# Minibinder variants against glycine cleavage system H protein

A phenylalanine on a β-strand, surrounded by valines and acidic side chains, marks this site on the target, glycine cleavage system H protein. All structures and binding outcomes described here were computed rather than measured.

Target sequence: MSLPKDLLYTEEHEWVKADDGSYVIGITDFAQDQLGDIVFVELPEVGDTVTKGDSIGSIESVKTVSDFYAPVTGKVVAVNETLEDEPELINSNPYDTGWILKLEEVEEADVKALLSSDDYEKVLD

Starting binder, 82 residues: MSRRERIEAELEAYKYRLREAFRRVARRIKRRIKRRLKREALREGWSKAEFKRRFRKEKRKVNAELTKVYIRLVAKEARALA

A model of the two together, with the target as the first chain:
Amino acid sequence: MSLPKDLLYTEEHEWVKADDGSYVIGITDFAQDQLGDIVFVELPEVGDTVTKGDSIGSIESVKTVSDFYAPVTGKVVAVNETLEDEPELINSNPYDTGWILKLEEVEEADVKALLSSDDYEKVLD
Amino acid sequence: MSRRERIEAELEAYKYRLREAFRRVARRIKRRIKRRLKREALREGWSKAEFKRRFRKEKRKVNAELTKVYIRLVAKEARALA
């Protein structure tokens, strides 16, 4: 498994990419592999405020339903609307076209609590 | 291309078409649910947050039900191709 080094992670298998004051969020390659074929996703709405640890959406796969949790507190400024029609992008390209949402106005303390790629690798053991 | 590889390719094509169809059906069902819940929200005086929570719950039910049917149809097709 190749983990992008420039990302931050959660123990719930979310990734976070910092992009000049905004943060892009998705699930890891490990998470999509464990889920199997994704059939539906439910995304938050632009303008929603989310709190770290809250369930903000869901991913329905052939194996299970997995809640998608907010990795950091912030305001939703974009969602990947393509996932409504092509949720399988999360399976095929989880770190790029399979991105899920973007946050701004993020609490910096929440970002500092995220895992480095090296620390996340220990979770995957 | 081997027989196994041809069967796998046919199943993947079937899954793709089935997902497309199921997404269209789900959108239609969710639109009907949204209209029903809007009428209930006006009648019952629900906040916007309460409407969102209820609609999210209903959407999860639709997704779960359609996914169960999807799984059965895929399994049936896989057996037929074997």

The binder laid two helices across the target's F40, touching it with A26 from helix 1 and with N63 and L66 from helix 2. Binder Y70 and I71 covered the neighbouring valine patch, target V39 and V62, while lysines and arginines paired with the acidic rim. Each trial mutated the best design so far and was compared with it.

## Trial 1: F22V and R23S

With F22V and R23S in helix 1, the modelled interaction became much stronger. V22 packed against target F40, which the bulkier phenylalanine had only grazed. S23 gave up the arginine's salt bridge to target E88 and hydrogen-bonded to the backbone of E84. This trial alone could not separate the two mutations, and both were carried forward.

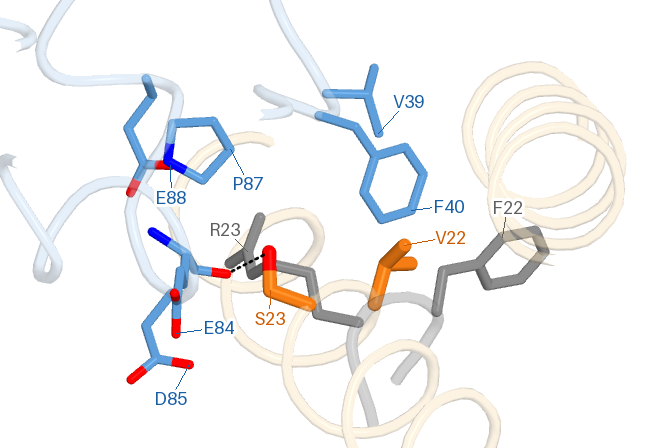
R23S and F22V near target F40, E84 and E88, with old side chains in gray, new ones in orange and target residues in blue. The close-ups each come from a single predicted structure, whose polar contacts are dashed; the description keeps to bonds found in a majority of the models.

## Trial 2: T67N and Y70E

T67N and Y70E in helix 2 made the modelled interaction far weaker and were dropped. Y70 had covered target D37, V39 and V62, whereas T67 made only glancing contact. The variant had no reliable placement, plausibly because a carboxylate now faced valines and an aspartate.

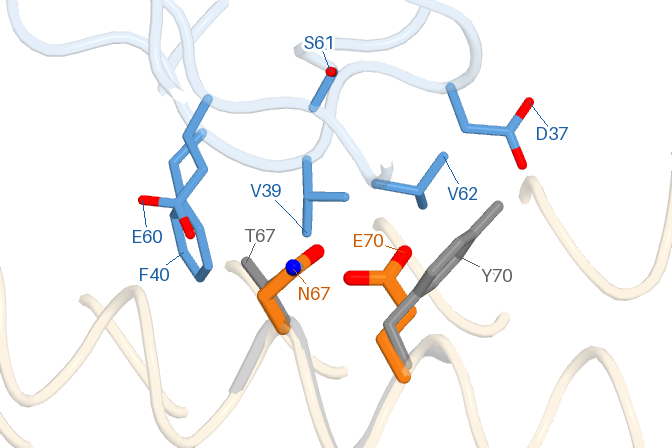
Y70E and T67N laid onto the earlier design's pose, beside target D37, V39 and V62.

## Trial 3: K30N and A64R

The modelled interaction held about steady after K30N and A64R, and neither was kept. N30 in helix 1 lost the salt bridge to target E42, while R64 in helix 2 just reached target E60. Binder R56 and R60 took over the pairing with E42, which may have compensated.

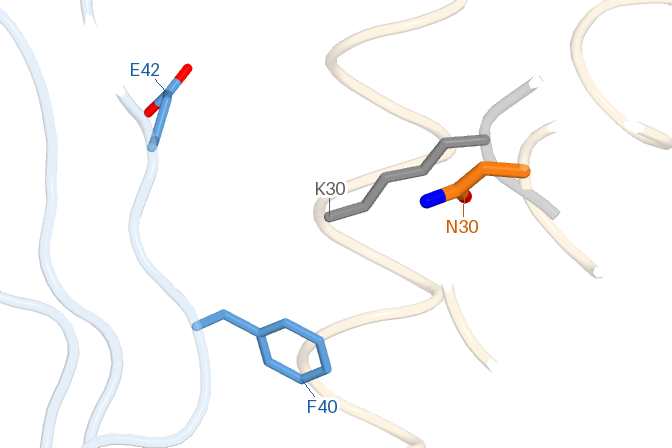
K30N beside target F40 and E42.

## Trial 4: R27N and I71M

R27N and I71M left the modelled interaction essentially unchanged and were not retained. N27 in helix 1 replaced a salt bridge to target D85 with hydrogen bonds to D85 and the E84 backbone. M71 rested on target V62 as isoleucine had, so both positions kept their partners.

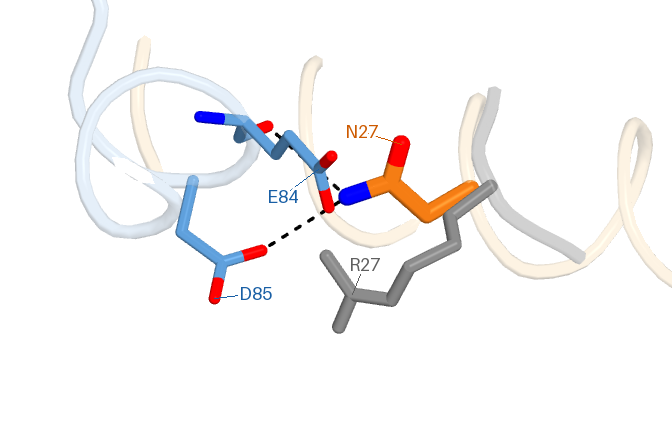
R27N beside target E84 and D85.

## Trial 5: S23M

S23M weakened the modelled interaction, so serine stayed. Methionine packed against target V39, F40 and P87 but lost the hydrogen bond to the E84 backbone, and binder Y16 and R19 shifted their contacts. Extra hydrophobic contact apparently could not replace a polar group here.

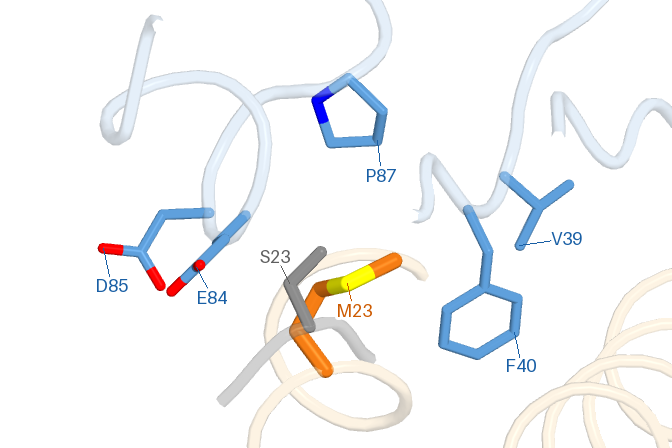
S23M among target V39, F40, E84 and P87.

## Trial 6: A26T and I71E

A much weaker modelled interaction followed A26T and I71E, and both were discarded. A26 had sat against target F40 and I71 against target V62, but the variant found no dependable pose. Threonine may have crowded the ring, or glutamate may have been repelled by the acidic surface.

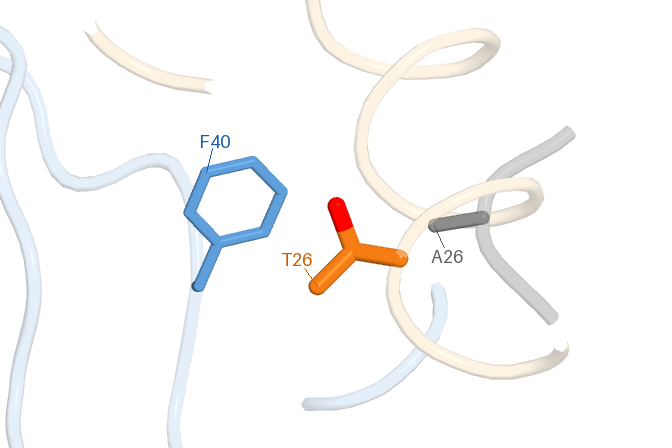
A26T beside target F40.

## Trial 7: R27L, L66E and I71A

Together, R27L, L66E and I71A weakened the modelled interaction severely, and none was kept. The original residues had supplied a salt bridge to target D85 and packing on F40 and V62. The new complex was too uncertain to interpret, although a charge against F40 is a plausible cause.

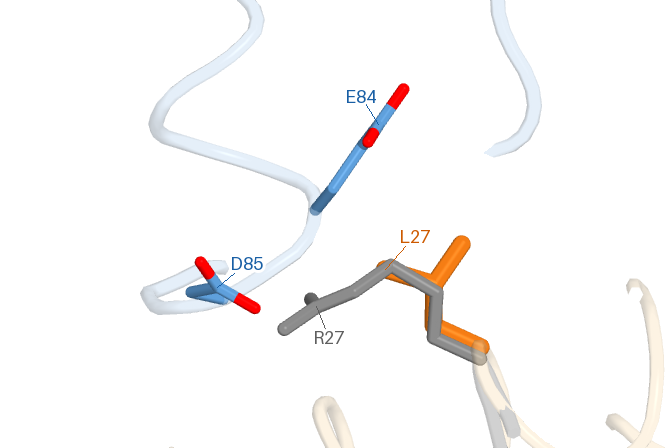
R27L superimposed on the earlier design's pose, near target E84 and D85.

## Trial 8: E20D, K30Q and K52H

The modelled interaction got weaker with E20D, K30Q and K52H, which were set aside. In helix 1, D20 lost contact with target E86 and Q30 lost the salt bridge to E42. In helix 2, H52 lost the one to target E45. Removing two positive charges opposite an acidic surface probably contributed.

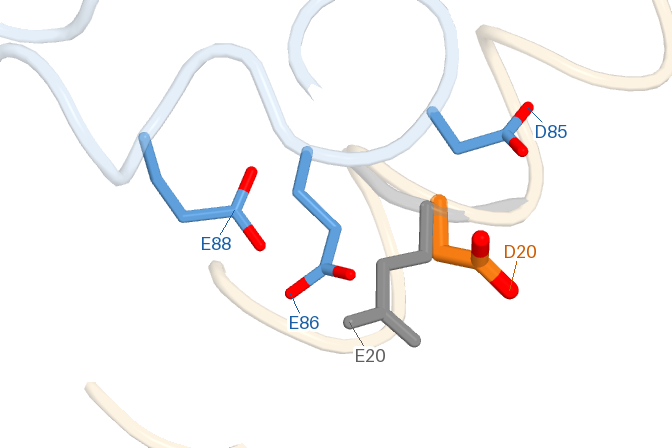
E20D near target D85, E86 and E88.

## Trial 9: S23R

Restoring arginine with S23R made little difference to the modelled interaction, and serine remained. In place of serine's bond to the target E84 backbone, R23 bonded to the backbones of I38, V39 and D85 and paired with E88. This variant differed from the start only by F22V, which points to that mutation as the source of the gain in trial 1.

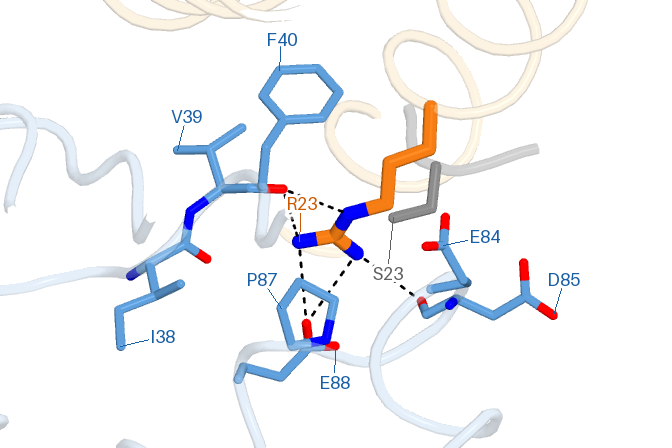
S23R among target I38, V39, D85 and E88.

## Trial 10: A64S

A64S left the modelled interaction about where it was and was not adopted. Alanine had no lasting target contact and serine merely brushed target E60, suggesting that this position lay at the edge of the interface.

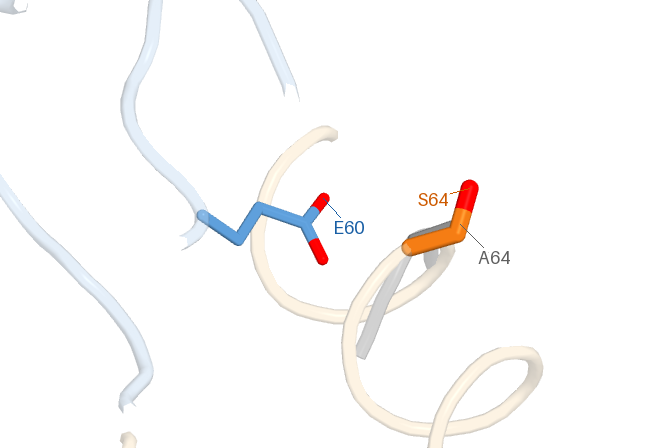
A64S near target E60.

## Trial 11: A64H and Y70N

After A64H and Y70N the modelled interaction was far weaker, so neither was carried forward. No convincing pose remained. Position 64 had tolerated other side chains, making the likelier cause the loss of the tyrosine ring from target V39 and V62. As asparagine is neutral, charge alone would not explain both Y70 results.

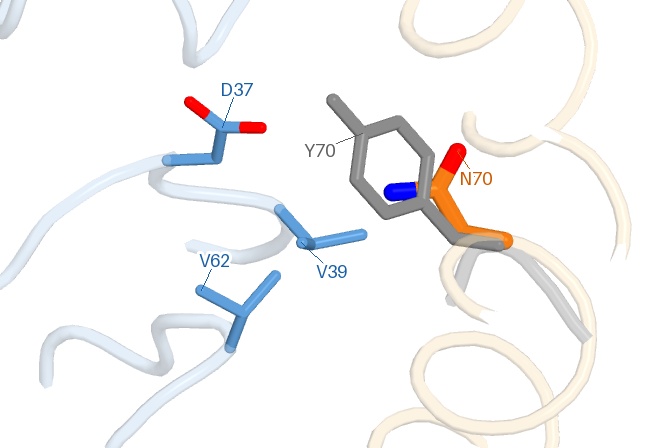
Y70N laid onto the earlier design's pose, beside target D37, V39 and V62.

## Trial 12: T67I

T67I strengthened the modelled interaction and joined the best design so far. Threonine had only skimmed the target, whereas isoleucine packed against its V39, F40 and E60. Both side chains are β-branched, but exchanging a hydroxyl for an ethyl group probably filled this largely nonpolar space better.

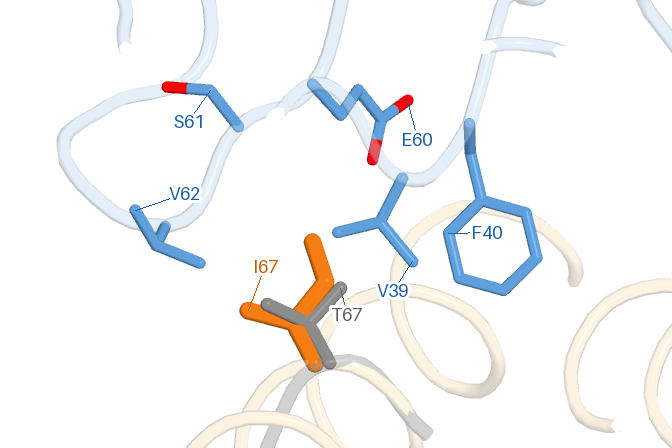
T67I beside target V39, F40 and E60.

## Trial 13: R19G, E20K and S23R

With R19G, E20K and S23R in helix 1, the modelled interaction grew stronger, and all three were kept. G19 gave up the arginine's contacts, including those with target D37 and E88. Binder E20 had sat near the like charges of target E86 and E88, whereas K20 formed a salt bridge with E86. R23 traded serine's backbone bond for others, packed on target F40 and paired with E88. Since S23R had been neutral earlier, the charge reversal is an appealing explanation, but it was never isolated.

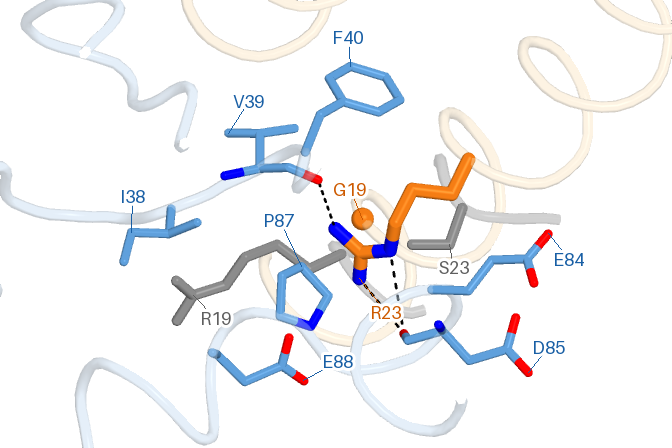
S23R and R19G near target I38, F40, D85 and E88.

## Trial 14: K52I and N63G

K52I and N63G in helix 2 greatly weakened the modelled interaction and were dropped. I52 lost the salt bridges to target E45 and D48. N63 had packed on target F40 and hydrogen-bonded to E42 and E60, while glycine hardly reached the surface and may also have loosened the helix. Either mutation could have been responsible.

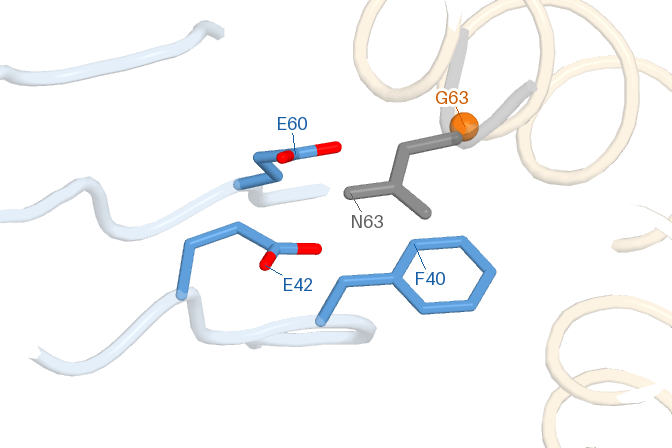
N63G beside target F40, E42 and E60.

## Trial 15: Y16K and N63W

The modelled interaction was much weaker with Y16K and N63W, and neither was retained. K16 in helix 1 lost the tyrosine's hydrogen bond to target E86 and its packing on E88. W63 still touched target F40 and E60 but no longer bonded to E42. Added charge and bulk seemingly could not replace these specific contacts.

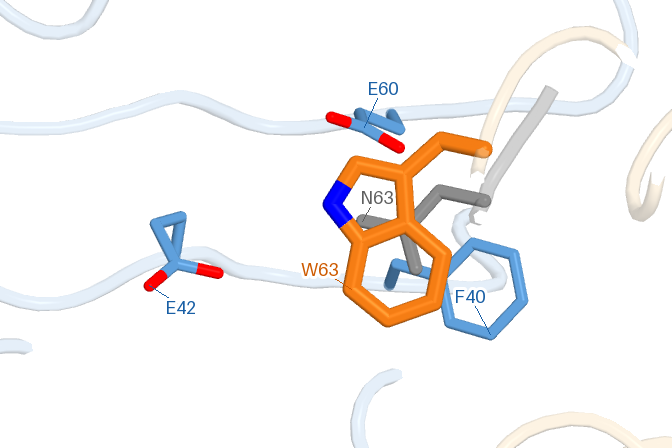
N63W beside target F40, E42 and E60.

## Trial 16: I71K

I71K produced no appreciable change in the modelled interaction, so isoleucine stayed. Lysine preserved the packing on target V62, presumably through its aliphatic stem, and added a hydrogen bond to that residue's backbone without evident benefit.

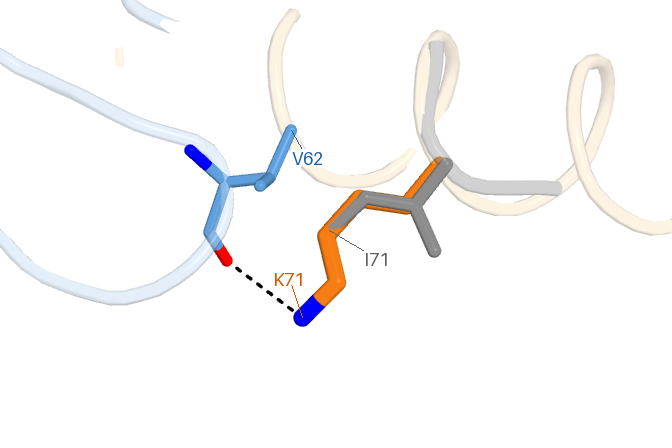
I71K beside target V62.

## Trial 17: L66R

L66R made the modelled interaction far weaker and was rejected. Leucine had packed against target F40, and the arginine variant could not be placed reliably. Even on this acidic target, a positive charge appeared unsuited to a position so close against the ring.

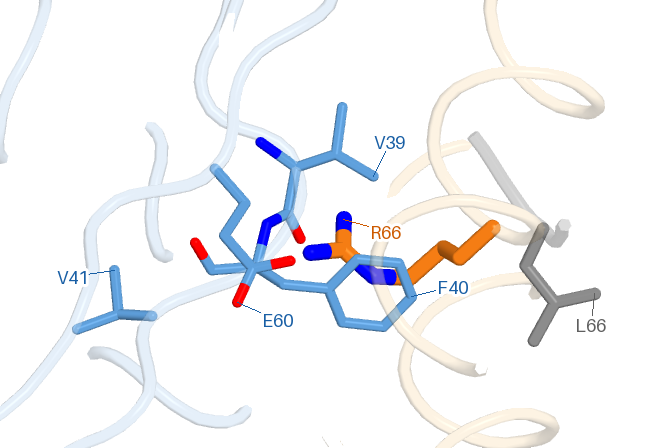
L66R superimposed on the earlier design's pose, near target V39, F40, V41 and E60.

## R19G, E20K, F22V and T67I combined

The best design overall came from trial 13, and its modelled interaction was far stronger than that of the start. It carried R19G, E20K, F22V and T67I, with position 23 back at its original arginine.

Final sequence: MSRRERIEAELEAYKYRLGKAVRRVARRIKRRIKRRLKREALREGWSKAEFKRRFRKEKRKVNAELIKVYIRLVAKEARALA

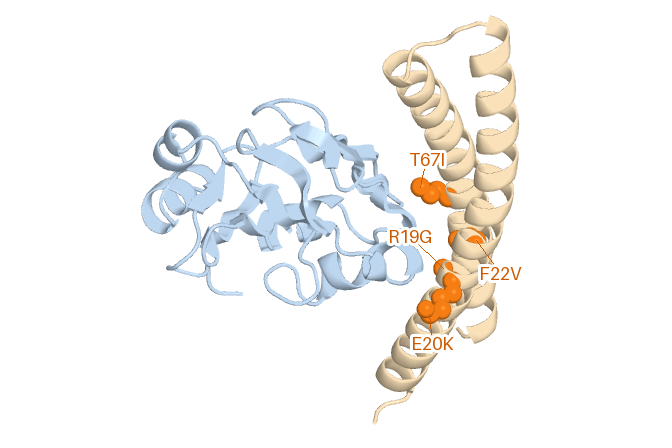
The final complex, with the target in pale blue, the binder in pale orange and side chains that differ from the start as orange spheres.

## What the target wants from a binder

The predictions favor close nonpolar packing over target F40, V39 and V62. On the binder, that means valine rather than phenylalanine at 22, leucine at 66 and isoleucine at 67. Alanine at 26, asparagine at 63 and tyrosine at 16 and 70 also look worth keeping, although they were changed only alongside other mutations. Position 71 accepted isoleucine, methionine or lysine, all able to rest on target V62.

Around this core, the predictions favor positive binder residues facing target acids: K15 to D37, K20 to E86, R27 to D85, K30 and K59 to E42, and K52 to E45 and D48. Some of these salt bridges were individually replaceable, and position 23 suited hydrogen-bonding serine or arginine better than methionine. The models argue against placing a charge at 66, removing the ring at 70, adding acidic residues to the binding face or stripping several positive charges from the rim at once.